# Side-chain replacements in a nanobody against a bacterial HPr domain-containing protein

The surface this nanobody covers on its target, a bacterial HPr domain-containing protein, is largely helical and bordered by loops. It presents leucine, isoleucine and methionine side chains alongside an arginine and a tyrosine.

Target sequence: MVKEIMLHSAEDLRQFMYLAMQSVEDIGVHTVEGKIADAKSILGLMALDYNKPVRVVTEDPHFLKQIDRWAE

Starting nanobody sequence: QVQLVESGGGMVQPGGSLRLSCAASGFTVGDYLMAWVRRAPGKGPEWVSTISEGTDDTYYADSVKGRFTISRDNAKNTLYLQMNSLKPEDTALYYCARFDIKDSEDGPSIRIYWGQGTQVTVSS

All structures and binding outcomes here are computed, and none comes from an experiment. Residues are numbered sequentially along each chain, not by an antibody scheme. Each design is compared with the parent sequence, meaning the best one so far.

## E53D

The predicted effect of E53D on binding is neutral. In CDR2, aspartate keeps both the salt bridge to target R14 and the hydrogen bond to target Y18, so the shorter acid appears to reach far enough. The parent sequence retains E53.

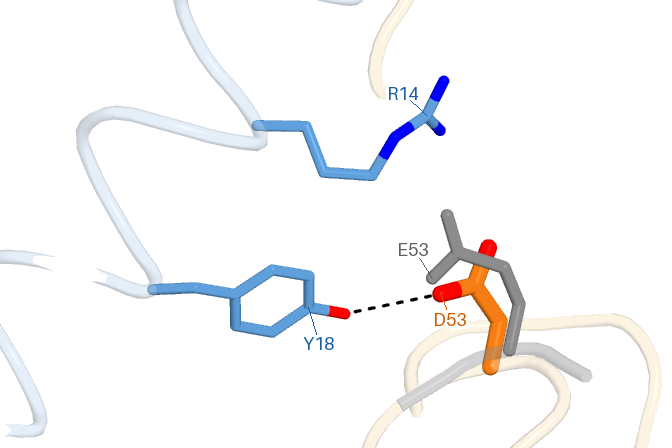
E53D beside target R14 and Y18, with the old side chain gray, the new one orange and target residues blue. Only one of the repeated predictions is pictured each time, with dashes for its possible hydrogen bonds; the text counts only contacts that most of the models share.

## F99V/P108T

In silico, the affinity of F99V/P108T is on par with the parent sequence. In CDR3, valine keeps target I42 but loses L43, while threonine trades target L7 and Y50 for A10. Binder V37 and W47 also lose target L43, and binder D106 adds a backbone hydrogen bond to target N51. These changes may offset one another, and neither replacement is kept.

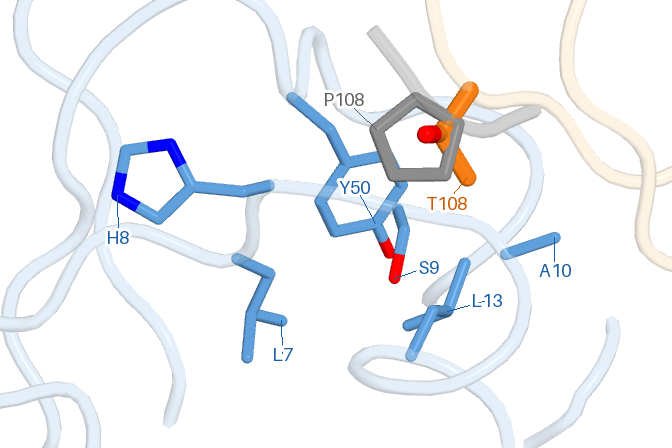
P108T among target L7, S9, A10, L13 and Y50.

## D31E/D106G

For D31E/D106G, the prediction is a gain of affinity. Position 31 in CDR1 makes no lasting target contact with either acid, and position 106 in CDR3 keeps its backbone hydrogen bond to target N51. Binder W47 shifts from target I42 to S41. These contacts neither explain the gain nor assign it to one replacement. Both enter the parent sequence.

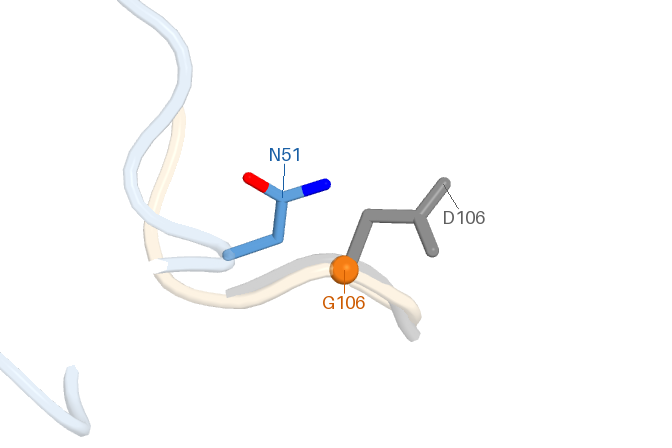
D106G next to target N51.

## E53I

The sequence containing E53I is predicted to bind more loosely. Isoleucine only grazes target Y18 and can form neither glutamate's hydrogen bond to it nor the salt bridge to target R14. Losing these polar interactions is the likely cost, and E53 stays.

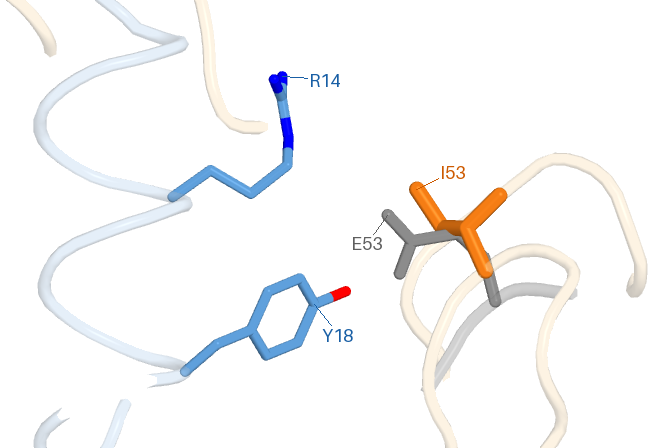
E53I with target R14 and Y18.

## E53R

The E53R variant loses affinity in the model. Arginine rests against target R14, putting two positive charges where there was a salt bridge, and the hydrogen bond to target Y18 disappears. Together, the variants at 53 suggest that this site prefers an acid. The design is set aside.

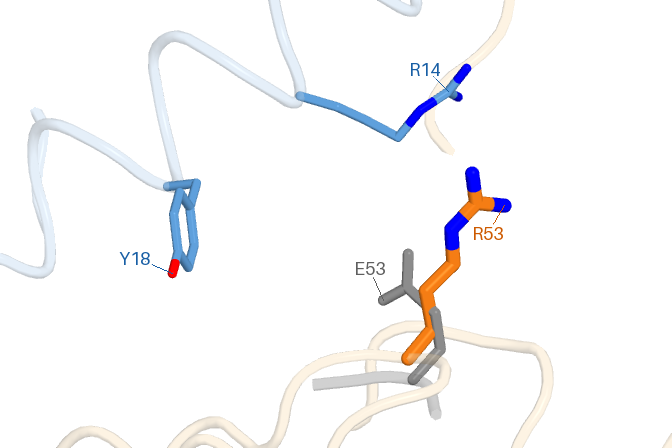
E53R with target R14 and Y18.

## K102I

According to the structural model, K102I increases binding. Lysine and isoleucine alike only brush target A10 from this CDR3 position, so the contacts offer no explanation. Removing a positive charge in the neighborhood of target R14 might help, but that is conjecture. I102 is carried forward.

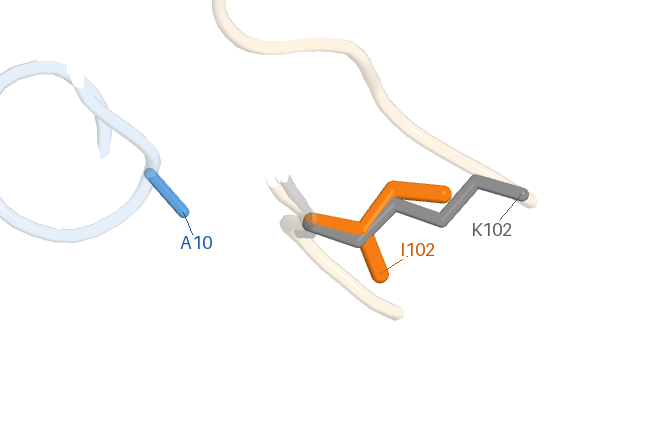
K102I near target A10.

## G107A

For G107A, the computed call is neutral. Glycine in CDR3 scarcely meets target H8, whereas alanine settles against target Y50 and N51. However, neighboring binder G106 loses its backbone hydrogen bond to target N51, which may cancel the added packing. G107 remains.

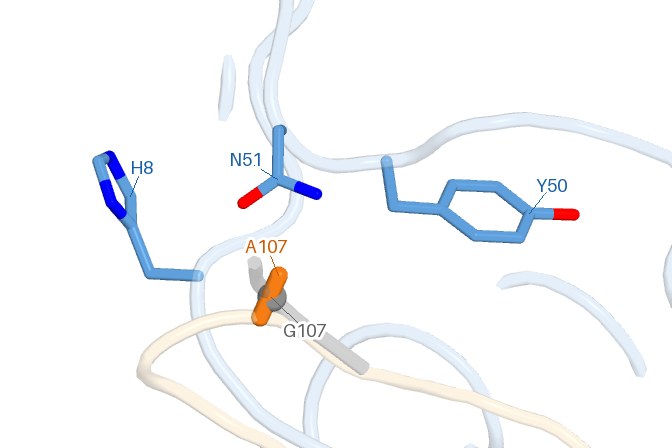
G107A with target H8, Y50 and N51.

## S52K

The modelled affinity of S52K is about level with the parent sequence. Both side chains lie against target Y18 from CDR2, and lysine's extra length and charge find no new partner. Serine is retained.

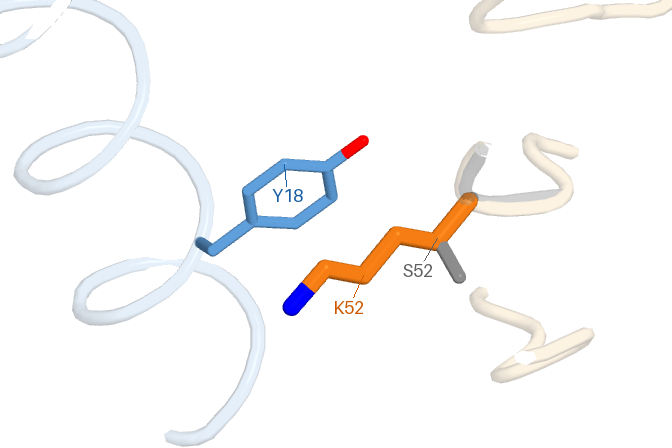
S52K beside target Y18.

## D103M

The predicted outcome of D103M is a large loss of affinity. In CDR3, aspartate sits against target A10 and hydrogen-bonds to its backbone. Methionine gives up both interactions and lies along target H8 and S9. Nonpolar contact seems a poor substitute for that well-placed hydrogen bond, so D103 stays.

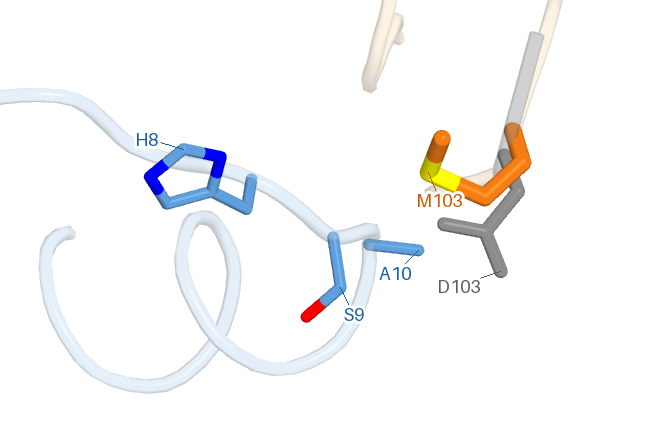
D103M with target H8, S9 and A10.

## I112S

With I112S, the nanobody is expected to bind more tightly. Serine surrenders most of this CDR3 position's contact with target M46, but binder F99 now reaches that methionine, and framework residues P45 and W114 meet target L43. The smaller side chain may let its neighbors settle onto the hydrophobic patch. S112 joins the parent sequence.

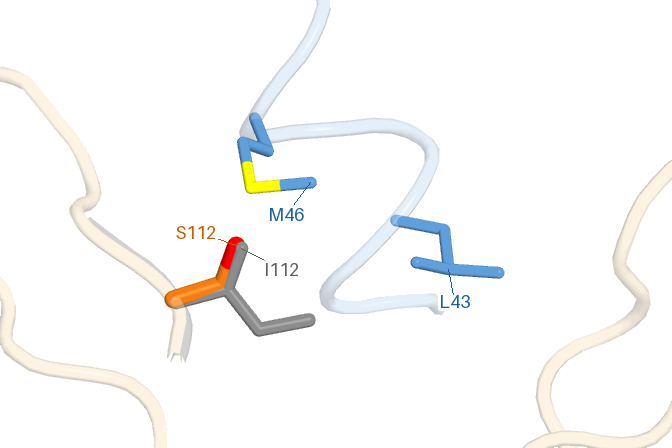
I112S with target L43 and M46.

## G106S/I110L

The G106S/I110L variant loses predicted affinity. Serine preserves the backbone hydrogen bond to target N51. Leucine, also in CDR3, keeps target I42, L45 and M46 but no longer reaches L13. Its different branching may fit less well, although the paired design cannot isolate the cause. Neither replacement is kept.

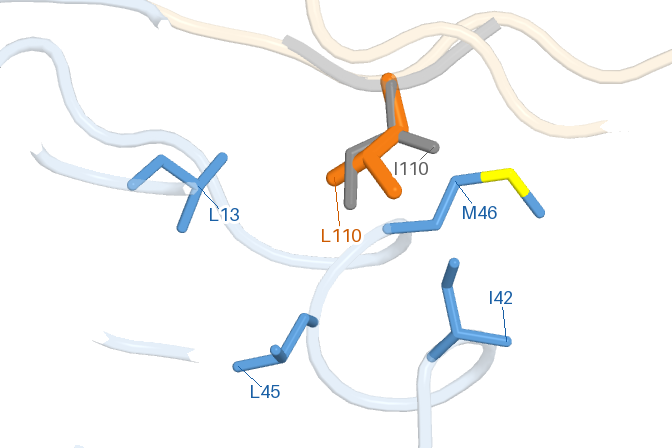
I110L among target L13, I42, L45 and M46.

## S52I

In the model, S52I leaves binding essentially unaffected. Isoleucine contacts target Y18 as serine does, while binder Y59 loses that ring and binder P108 picks up target H8. Added hydrophobicity brings no evident benefit, and S52 stays.

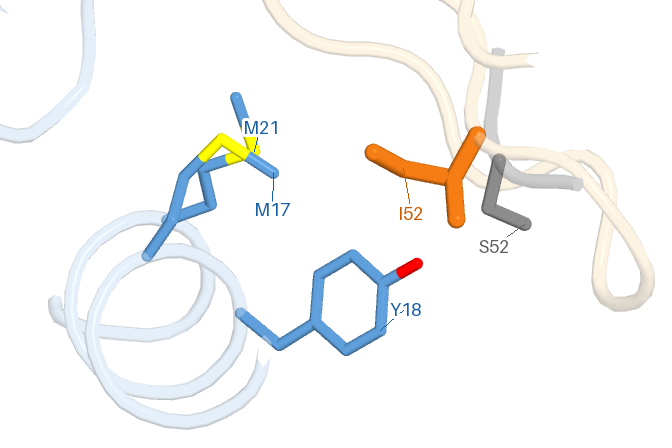
S52I near target M17, Y18 and M21.

## S52W/I102F

The computed verdict on S52W/I102F is unfavorable. Tryptophan spreads over target M17, Y18 and M21, while phenylalanine, like isoleucine, only skims target A10. Target Y18 gains a hydrogen bond from binder D57 but loses the one with E53, and binder L33 and P45 lose target M17 and L43, respectively. The bulky tryptophan may disturb its neighbors, though either replacement could be responsible. Both are dropped.

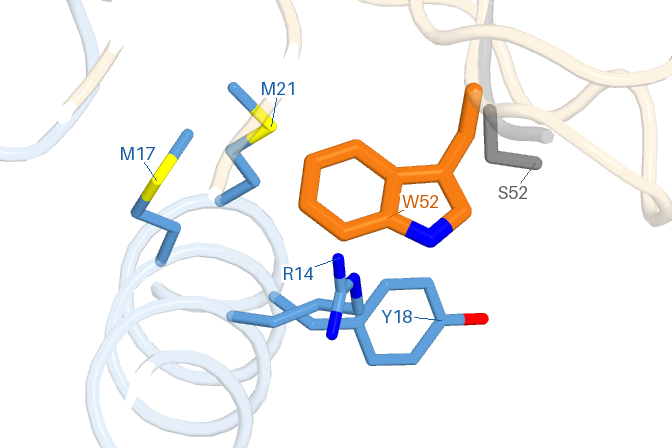
S52W with target R14, M17, Y18 and M21.

## I101D

In silico, the affinity of I101D falls far below that of the parent sequence. Isoleucine in CDR3 nestles among target A10, L13, R14 and M17. The aspartate variant cannot be placed reliably, so its contacts are unknown, but burying a charge in this mostly nonpolar site would plausibly be costly. I101 remains.

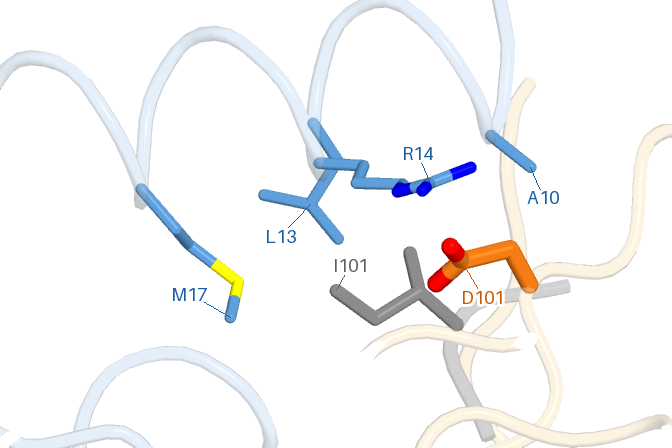
I101D with target A10, L13, R14 and M17.

## G106D

For G106D, the prediction is no appreciable change in affinity. Restoring the starting aspartate preserves the hydrogen bond to target N51, which uses only backbone atoms. This cautions against crediting glycine alone for the earlier D31E/D106G gain, although the surrounding sequence now differs. G106 is retained.

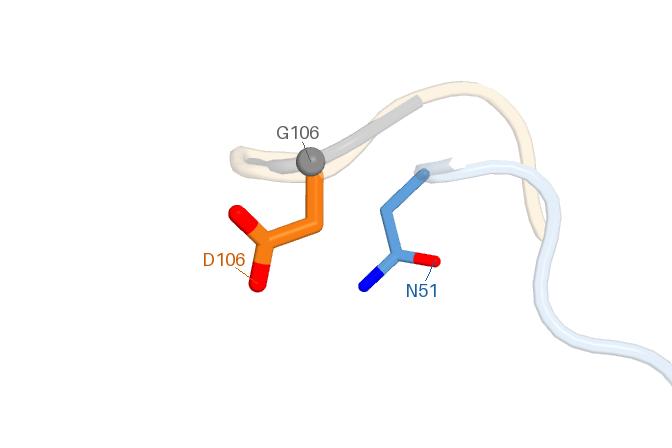
G106D next to target N51.

## F99I

The sequence containing F99I is predicted to bind far more loosely. Phenylalanine spans target I42, L43 and M46, whereas isoleucine reaches only I42, a contact that binder I110 now loses. Reduced coverage may explain the drop, yet the similarly small valine is tolerated in F99V/P108T. That design carries a second replacement and precedes F99's contact with target M46, so the ring's value may depend on context. F99 stays.

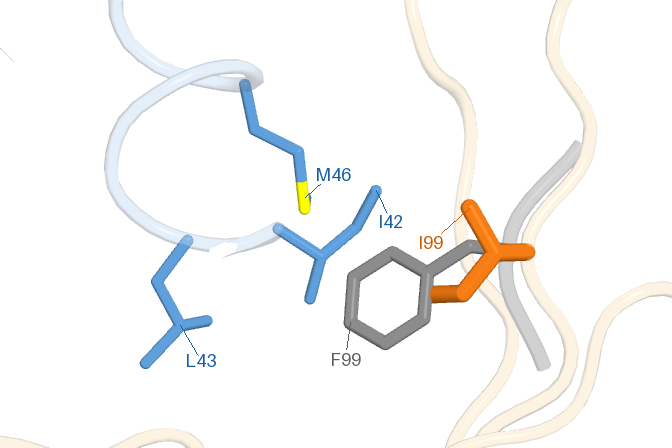
F99I with target I42, L43 and M46.

## T50A/G106Q

The T50A/G106Q variant is expected to lose affinity. In CDR2, alanine gives up threonine's contact with target M21 and only grazes I42, while binder V37 loses target L43. Glutamine keeps the backbone hydrogen bond to target N51. Lost packing seems the likelier cause, but neither replacement is tested alone, and neither is kept.

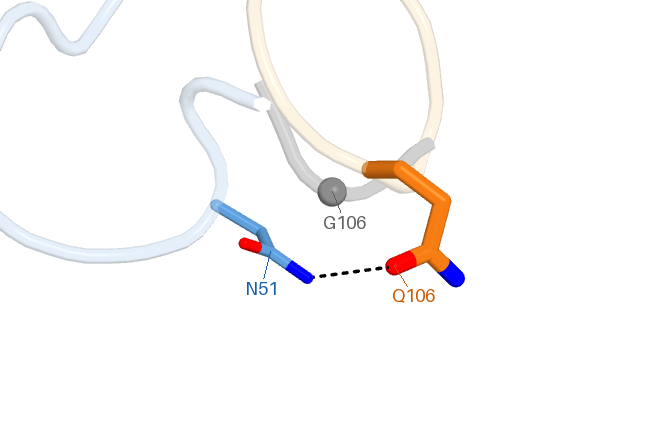
G106Q next to target N51.

## The final design and what the target favors

The best design is D31E/K102I/D106G/I112S. It is predicted to bind far better than the starting nanobody, and its interface is modelled with confidence.

Final sequence: QVQLVESGGGMVQPGGSLRLSCAASGFTVGEYLMAWVRRAPGKGPEWVSTISEGTDDTYYADSVKGRFTISRDNAKNTLYLQMNSLKPEDTALYYCARFDIIDSEGGPSIRSYWGQGTQVTVSS

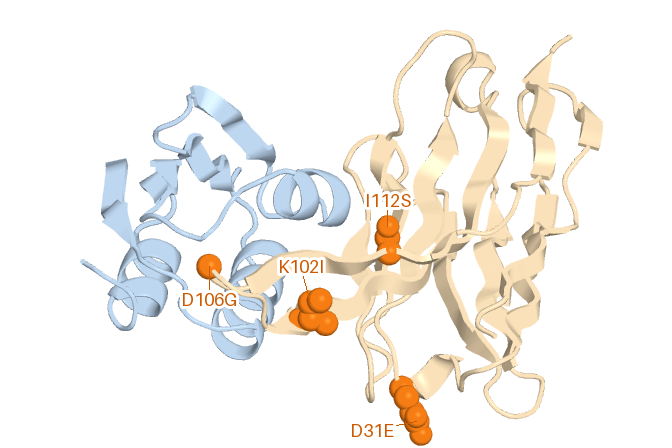
The final complex, with the target pale blue, the binder pale orange and side chains that differ from the start as orange spheres.

The predictions favor a hydrophobic core supplied by CDR3: I101 against target L13 and M17, I110 bridging target L13 and the helix around M46, and, in the final context, F99 across target I42, L43 and M46. Beside that core, they prefer a small serine at binder 112 to isoleucine. They also favor two polar anchors, an acid at binder 53 for target R14 and Y18, and binder D103 for the backbone of target A10.

Binder 102 does better with isoleucine than lysine, for unclear reasons. Binder 52 accepts serine, lysine or isoleucine, and 106, which binds through its backbone, accepts glycine or aspartate.

The predictions discourage an acid at binder 101, methionine at 103, and a nonpolar or positive residue at 53. T50A, S52W and I110L also warrant caution, though each appears only alongside another replacement.